The target is a KTSC domain-containing protein from Pseudomonadota: MNTETKERPVIAMDKVESSQIAAIGHHPETNTLAIQFAARSGTGSIYHYSNFTAEDFAAFKGAESIGSHFGKVIKPNPEKYPFVKVWPALPEAV

The starting design is an 85-residue minibinder: QPISEARIKKFAKEAGVSPEAAQVAMAIIKKHNVTNEKQLDAVFDEVRDKLLFGDGSGSSGYYSWDELQKVIDMLYKIEDWFKNQ

Modelled complex:
């Protein structure tokens, strides 16, 4: 069952209206934003952003344009919001 | 029918894409041996990941969201060219 090798919590995401972003979610206990990017072929990649408070998520989710907010507020600030690609990822037992 | 490097560069210039970002997109187009518009779907996805995140290093965030949109416009021009062949 649990192999003790998994590093990331699963974060529930809701679909959004954006040409480049398919879904976003938030795990408030860890201040973690999850973003799934749109894909024209297959399933989009998923990234987690750290230091992303509930206030930050409310502003993001409520933005007039999800894509524009990401590009202007989140993406340009990697020191404030460090990120990691969490999917696709290979399990260690692959 | 393959698309020439010269035509790709022309579309990049028309879309306002920097030479550096154009080379990234060109390498991905070449890697996929694109000969029709259906093969561009994977190119769109890979270009986005590469420009936004690179090889997973912090320097991969070097390209802006605005530069990504210009490269997407460049890819739309290529897609339209294939559809009109």
């Amino acid at each position: 069952m649990n192999t003790e090798t998994k590093e990331r919590p699963v974060i529930a995401m809701d679909k959004v209206e954006s040409s480049q972003i398919a879904a976003i979610g938030h795990h408030p206990e860890t201040n973690t934003l999850a973003i799934q990017f749109a894909a024209r072929s297959g399933t989009g990649s998923i990234y987690h952003y750290s230091n992303f408070t509930a206030e930050d998520f409310a502003a993001f989710k409520g933005a007039e344009s999800i894509g524009s907010h990401f590009g202007k507020v989140i993406k340009p600030n990697p020191e404030k919001y460090p990120f990691v690609k969490v999917w696709p990822a290979l399990p260690e037992a692959v | 029918q393959p698309i020439s490097e010269a035509r790709i560069k022309k579309f990049a210039k028309e879309a306002g894409v920097s030479p550096e970002a154009a080379q990234v997109a060109m390498a991905i187009i070449k890697k996929h041996n694109v000969t029709n518009e259906k093969q561009l779907d994977a190119v769109f996805d890979e270009v986005r990941d590469k420009l936004l995140f690179g090889d997973g290093s912090g320097s991969s965030g070097y390209y802006s969201w605005d530069e990504l949109q210009k490269v997407i416009d460049m890819l739309y021009k290529i897609e339209d060219w294939f559809k009109n062949q």

The target's site combines an aromatic patch (Phe37, Tyr47, Phe83), a helix bearing Gly67, Phe70, Gly71 and Lys75, and loops carrying Gln20 and Arg40. The binder meets it with helices 3 and 4 and their connecting loop. All structures and binding outcomes here are computed, not measured.

Each trial alters the template, the best design so far. Residues belong to the binder unless marked as the target's.

## Trial 1

With phenylalanine in place of Tyr63 and glutamate in place of Tyr76, is the predicted effect on affinity positive, negative or null?

Essentially null, so the template stays. Loop residue 63 hydrogen-bonds to target Lys75 through its backbone, which phenylalanine preserves. In helix 4, Tyr76 only grazes target Arg40, suggesting little to lose.

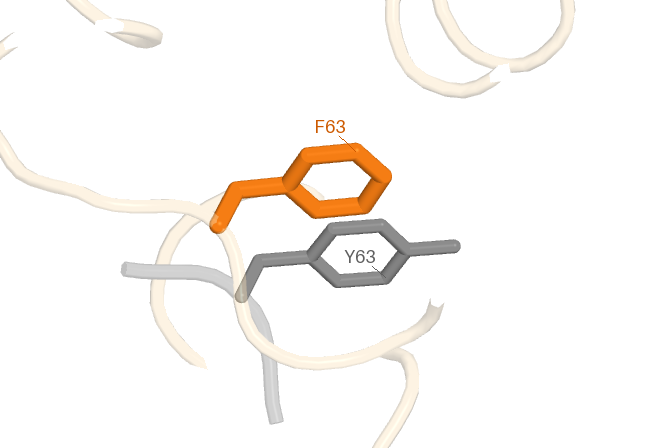
Phenylalanine (orange) in place of Tyr63 (gray), with no target residue (blue elsewhere) near enough to draw. Throughout, dashed lines are the polar contacts of just the one model drawn; the text goes by what most predictions agree on, which may be fewer bonds.

## Trial 2

Does tyrosine in place of Arg48, with asparagine in place of Trp65, tighten or loosen predicted binding?

It loosens it greatly. In the template, Arg48 on helix 3 hydrogen-bonds to the backbone of target Ala38, and Trp65 on helix 4 lies against the target's helix. Either loss could matter, but the variant cannot be placed reliably.

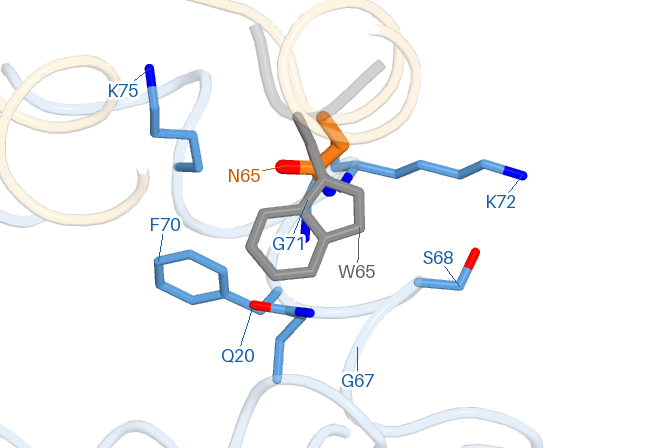
Asparagine in place of Trp65, overlaid on the template pose near target Gly67 and Gly71.

## Trial 3

Is predicted binding worse with leucine in place of Ala42, threonine in place of Asp45, glutamate in place of Asp49 and leucine in place of Phe53?

Yes, far worse, with no dependable pose. These helix 3 substitutions may disturb both Asp45's hydrogen bonds to the target's Arg40 loop and Phe53's fit in the aromatic patch.

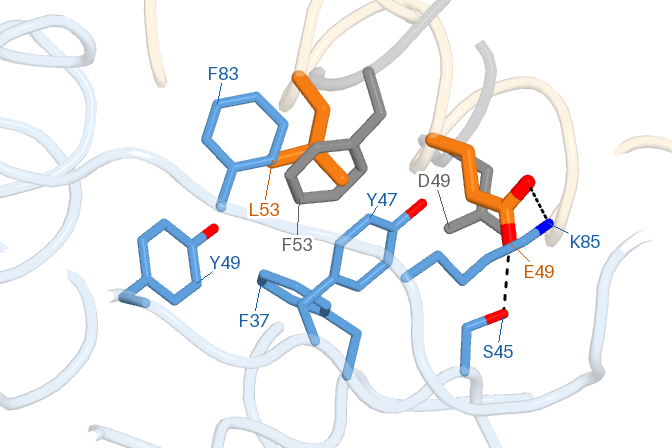
Leucine in place of Phe53 and glutamate in place of Asp49, near target Phe37 and Tyr47.

## Trial 4

What is the predicted effect of glutamate in place of Ala6, isoleucine in place of Phe53, leucine in place of Trp65 and histidine in place of Glu79?

Strongly negative. The pose is uncertain, but removing two interface aromatics and the acid paired with target Arg40 probably matters more than changing Ala6, outside the interface.

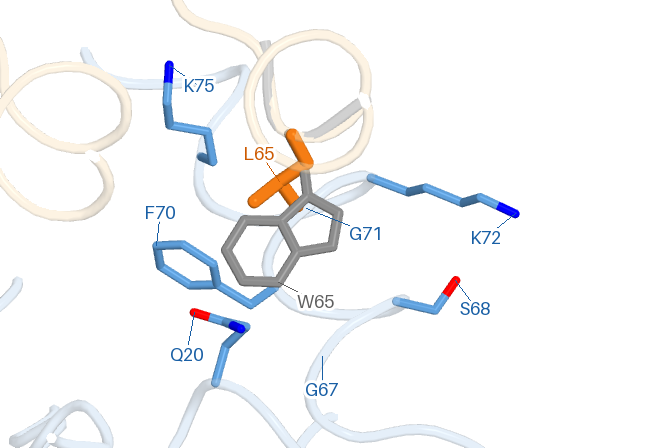
Leucine in place of Trp65, overlaid on the template pose near target Phe70 and Gly71.

## Trial 5

Is modelled binding tighter or looser with methionine in place of Asp49, proline in place of Ser60, phenylalanine in place of Leu68 and glutamate in place of Tyr76?

Much tighter, and all four enter the template. Position 49 trades a hydrogen bond to target Ser45 for packing against target Phe37. Pro60 in the loop meets target Pro78, and Phe68 on helix 4 reaches target Gln20. Added nonpolar contact plausibly explains the gain, though no substitution is isolated.

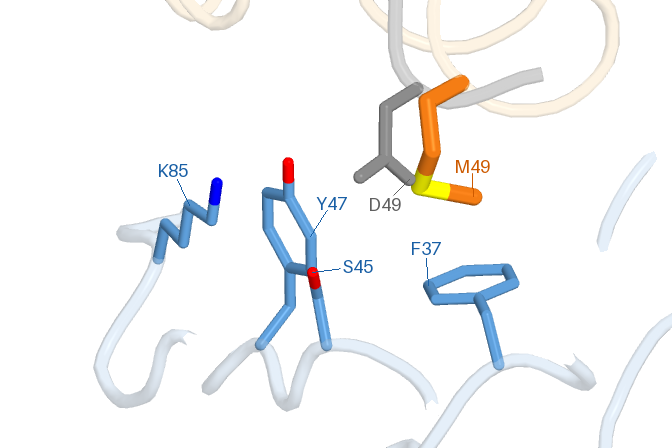
Methionine in place of Asp49, near target Phe37 and Ser45.

## Trial 6

Does leucine in place of Ile8, with phenylalanine in place of Trp65, worsen predicted binding?

Yes, greatly, leaving no credible pose. Ile8 lies outside the interface, so suspicion falls on position 65. Target Gly67 and Gly71 leave a flat surface that tryptophan may cover better than a single ring.

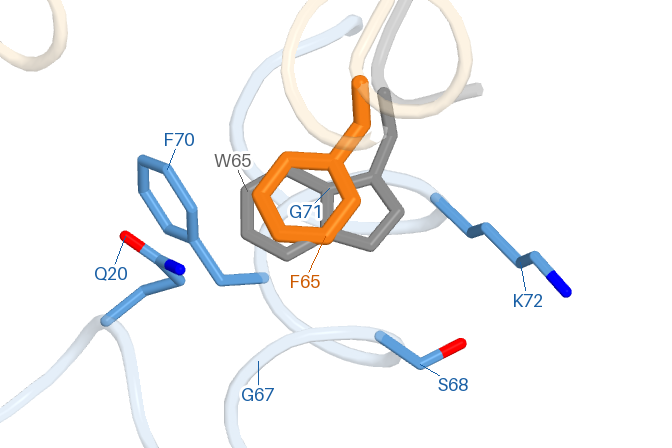
Phenylalanine in place of Trp65, near target Gly67 and Gly71.

## Trial 7

Is the computed effect of lysine in place of Pro2 and threonine in place of Gly58 positive, negative or null?

Positive, and both are kept. Lys2 makes no lasting contact, but Thr58 rests against target Val84, and Ser57 gains a backbone-to-backbone hydrogen bond with target Lys85. The loop may sit better along the target's strand.

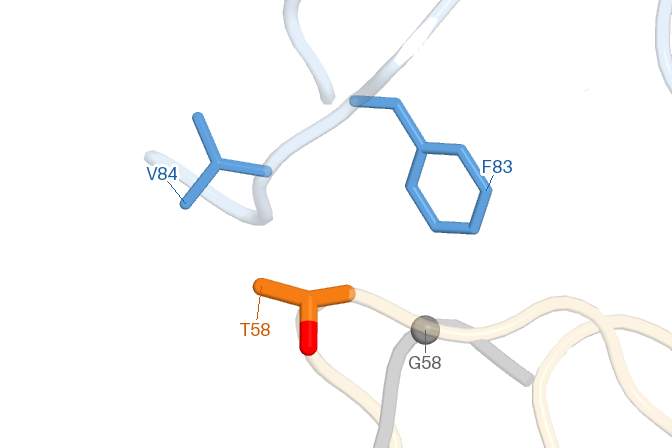
Threonine in place of Gly58, near target Phe83 and Val84.

## Trial 8

With valine in place of Leu52 and tyrosine in place of Phe53, is binding expected to tighten or loosen?

To loosen sharply. Leu52 on helix 3 spans target Phe37 and Lys75. Valine may fall short, while tyrosine brings a hydroxyl to the aromatic patch, although the new contacts are uncertain.

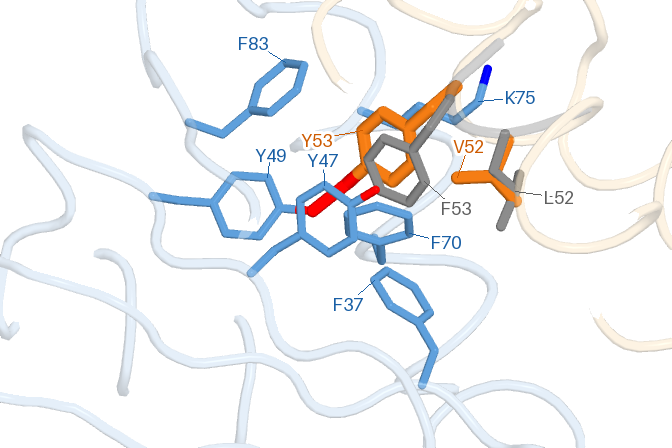
Valine in place of Leu52 and tyrosine in place of Phe53, near target Phe37 and Lys75.

## Trial 9

Is modelled binding worse with glycine in place of both Asn33 and Thr58, serine in place of Pro60 and methionine in place of Gln69?

No, it is comparable, and the template stands. The loop releases target Pro78, Phe83, Val84 and Lys85, while Met69 and Ile72 on helix 4 settle against target Gln20. Losses and gains may cancel.

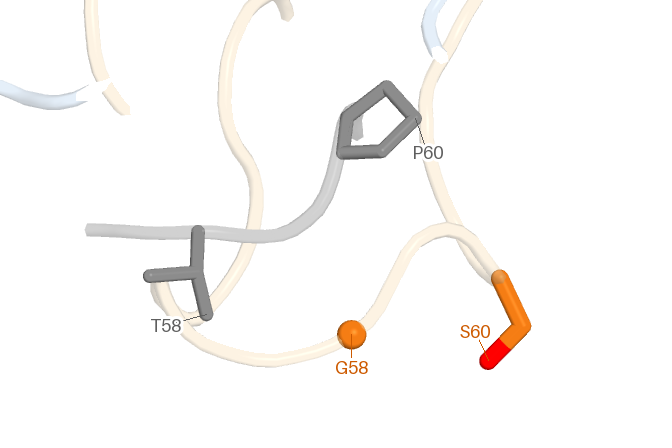
Serine in place of Pro60 and glycine in place of Thr58, with the template overlaid on the new pose.

## Trial 10

What does glycine in place of Asp45, with lysine in place of Arg48, do to predicted affinity?

It lowers it greatly, and no trustworthy pose emerges. Asp45 hydrogen-bonds to the backbone of target Arg40 and Ser41, and Arg48 to target Gln20 and Ala38. Glycine lacks the carboxylate, while lysine keeps arginine's charge without its branched donor group.

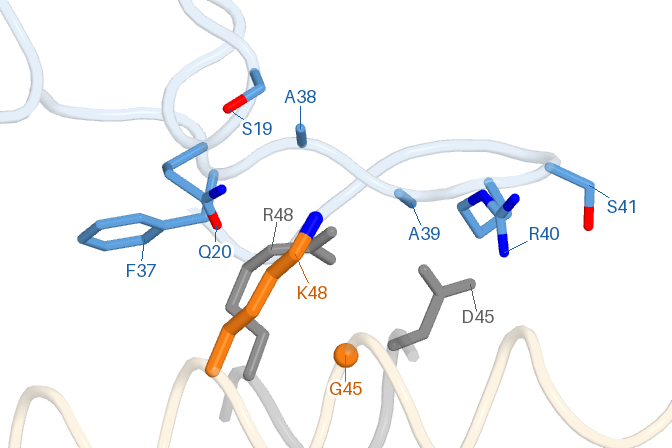
Glycine in place of Asp45 and lysine in place of Arg48, near target Ala38 and Arg40.

## Trial 11

Is predicted binding tighter or looser with methionine in place of Ser59, valine in place of Ser64, glutamine in place of Asp66 and leucine in place of Phe68?

Much looser, with the pose unresolved. Both serines are peripheral, so the likelier costs are Asp66's salt bridge to target Lys72 and Phe68's ring against target Gln20.

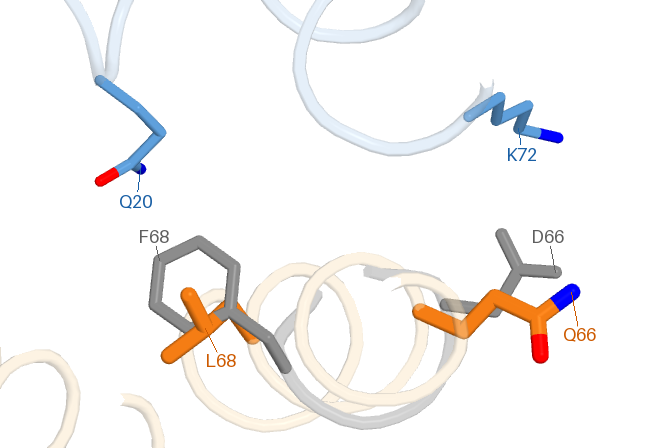
Leucine in place of Phe68 and glutamine in place of Asp66, overlaid on the template pose near target Gln20 and Lys72.

## Trial 12

Does predicted binding suffer with asparagine in place of Asp41, glutamine in place of Leu52, alanine in place of Tyr63 and leucine in place of Ile72?

Yes, severely. Asparagine cannot keep the salt bridge to target Arg40, and glutamine brings polarity beside target Phe37. Without a reliable structure, both explanations remain tentative.

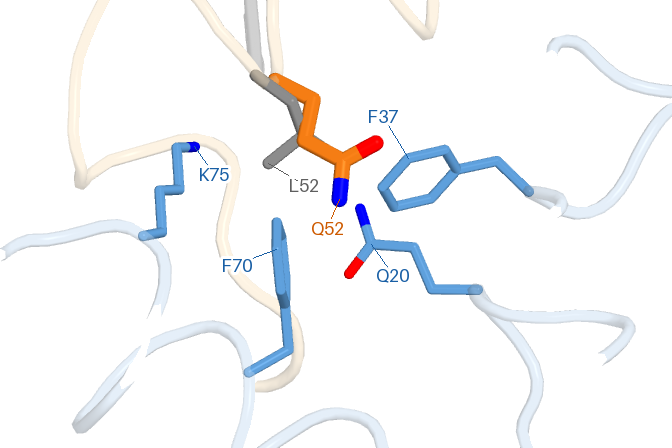
Glutamine in place of Leu52, near target Phe37 and Lys75.

## Trial 13

With serine in place of Ala42 and tyrosine in place of Phe53, is the predicted effect positive, negative or null?

Negative. Position 42 still just brushes target Ser41. Tyr53 leaves target Phe83 for target Ser45 and Phe70, while Met49, Ser57 and Thr58 lose contacts. Accommodating the hydroxyl may shift the binder.

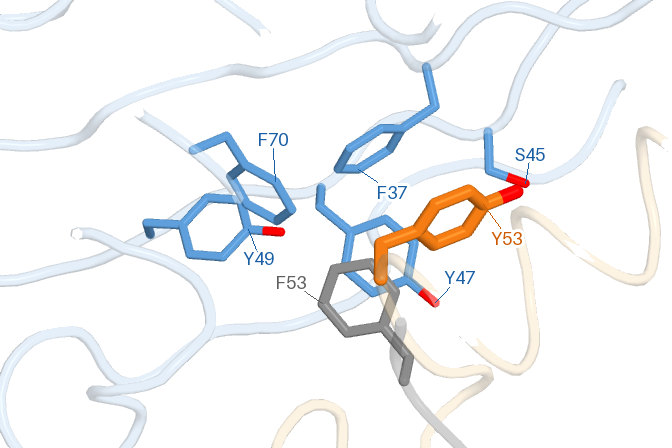
Tyrosine in place of Phe53, near target Ser45 and Phe70, with the template overlaid on the new pose.

## Trial 14

Does glycine in place of Ser57, with methionine in place of Gln69, tighten or loosen computed binding?

It tightens it, and both join the template. Residue 57 switches its backbone hydrogen bond from target Lys85 to target Tyr47, perhaps helped by glycine's flexibility. Met69 packs against target Gln20, and Arg48 against target Phe37. These gains apparently outweigh lost contacts with target Val84, Ser68 and Lys72.

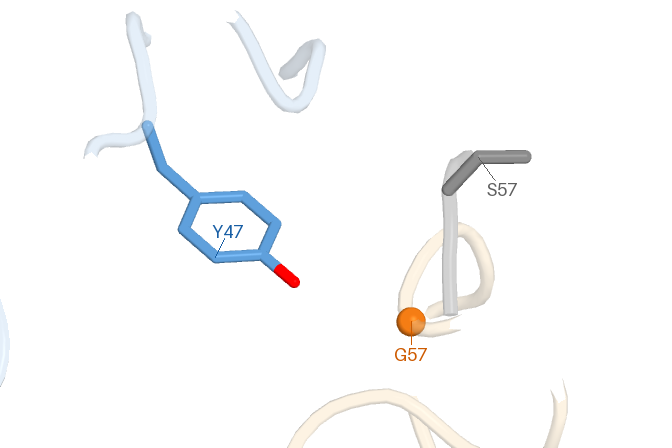
Glycine in place of Ser57, near target Tyr47, with the template overlaid on the new pose.

## Trial 15

Is predicted binding worse with glycine in place of Arg48 and alanine in place of Ser64?

Yes, far worse. Glycine forfeits arginine's contacts with target Gln20, Phe37 and Ala38. Ser64 merely skims target Lys75, making the missing arginine the likelier cause.

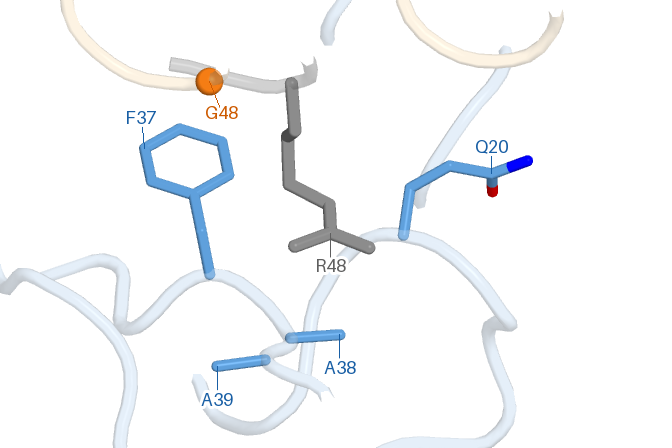
Glycine in place of Arg48, near target Gln20, Phe37 and Ala38.

## Trial 16

How does modelled affinity respond to glycine in place of Ala42, methionine in place of Phe44, glutamine in place of Arg48 and leucine in place of Ser64?

It falls steeply. Met44 preserves packing against target Arg40, but the shorter, neutral Gln48 holds none of arginine's contacts, again implicating position 48.

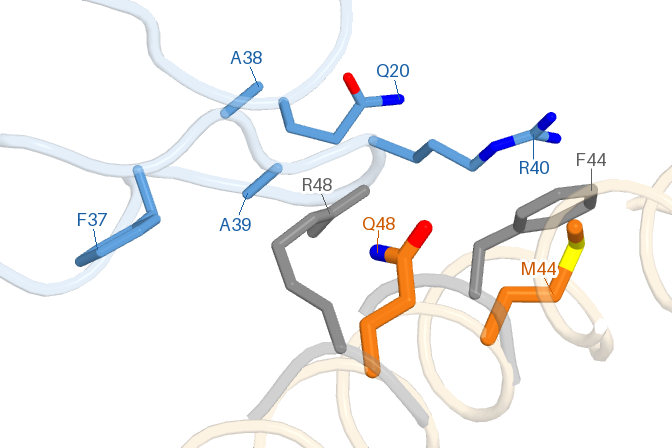
Glutamine in place of Arg48 and methionine in place of Phe44, near target Ala38 and Arg40.

## Trial 17

Is predicted binding tighter or looser with methionine in place of Asp41, tyrosine in place of both Phe44 and Phe68, and aspartate in place of Met49?

Much looser. Position 41 loses its salt bridge to target Arg40, residues 49 and 52 leave target Phe37, and Arg48 releases target Gln20. New salt bridges (Asp49 to target Lys85, Glu76 to target Arg40) and Tyr68's hydrogen bond to target Gln20 apparently cannot compensate.

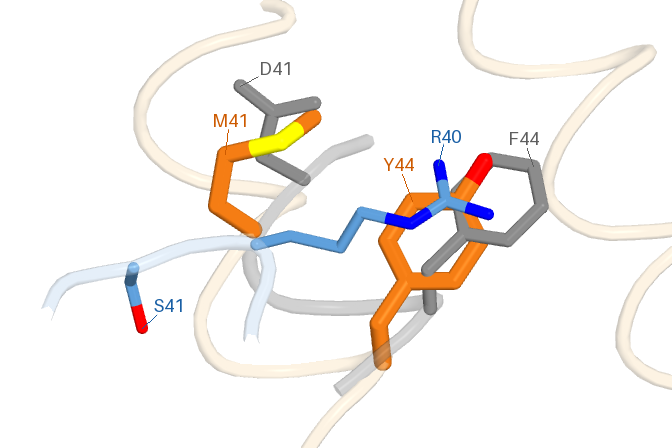
Methionine in place of Asp41 and tyrosine in place of Phe44, near target Arg40 and Ser41.

## Trial 18

Is computed binding worse with lysine in place of Met49, glutamine in place of Leu52, methionine in place of Ser59 and valine in place of Pro60?

Yes, much worse, with no convincing pose. Two nonpolar partners of target Phe37 turn charged or polar, and the loop loses its proline against target Pro78 and Phe83, probably weakening the packing.

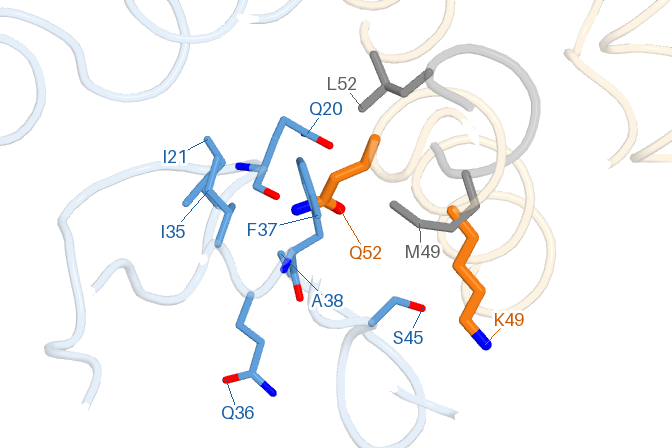
Glutamine in place of Leu52 and lysine in place of Met49, overlaid on the template pose near target Phe37.

## Trial 19

With leucine in place of Phe44 and lysine in place of Leu52, is the predicted effect positive, negative or null?

Strongly negative, and the placement is uncertain. Lysine would put a positive charge beside target Phe37 and Lys75, likely suiting neither, while leucine removes the ring against target Arg40.

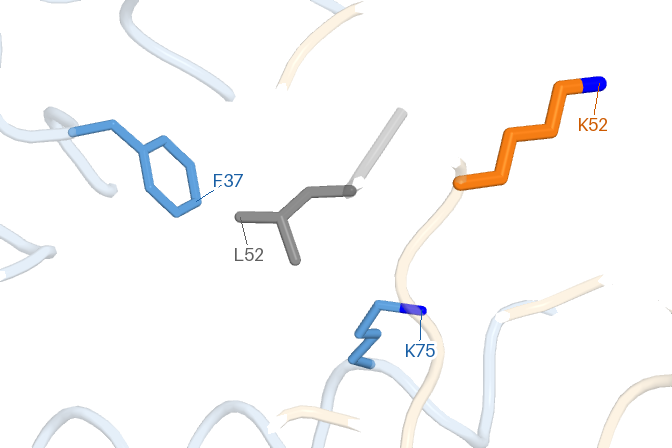
Lysine in place of Leu52, overlaid on the template pose near target Phe37 and Lys75.

## What the target wants

The best design comes from trial 14: QKISEARIKKFAKEAGVSPEAAQVAMAIIKKHNVTNEKQLDAVFDEVRMKLLFGDGGTSPGYYSWDEFMKVIDMLEKIEDWFKNQ

It carries Lys2, Met49, Gly57, Thr58, Pro60, Phe68, Met69 and Glu76, and is predicted to bind far better than the start, with a confidently modelled interface.

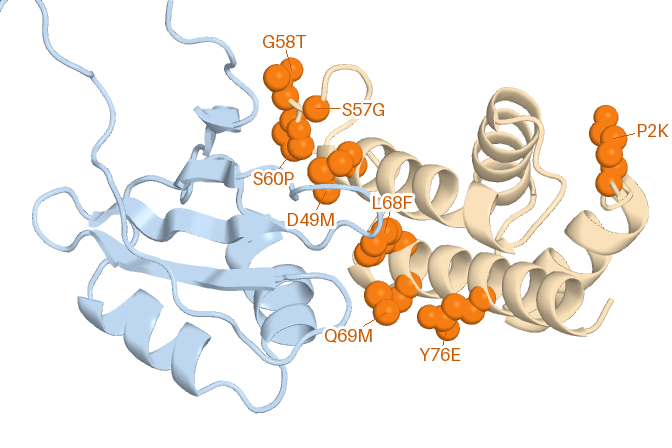
The final complex, with the target pale blue, the binder pale orange and substituted side chains as orange spheres.

The predictions favor nonpolar Met49, Leu52 and Phe53 around target Phe37, and broad Trp65 over the target's helix. They favor acidic Asp41 and Glu79 and aromatic Phe44 around target Arg40, with Asp45 and Arg48 hydrogen-bonding to that loop's backbone. The improved designs add Pro60 against target Pro78, Gly57's backbone bond to target Tyr47, and bulky Phe68 and Met69 against target Gln20.

Because substitutions come in groups, these preferences are inferences. The predictions disfavor variants that shrink Trp65, replace Arg48 or Phe53, remove the acids at 41 or 45, or put polar side chains at 49 or 52.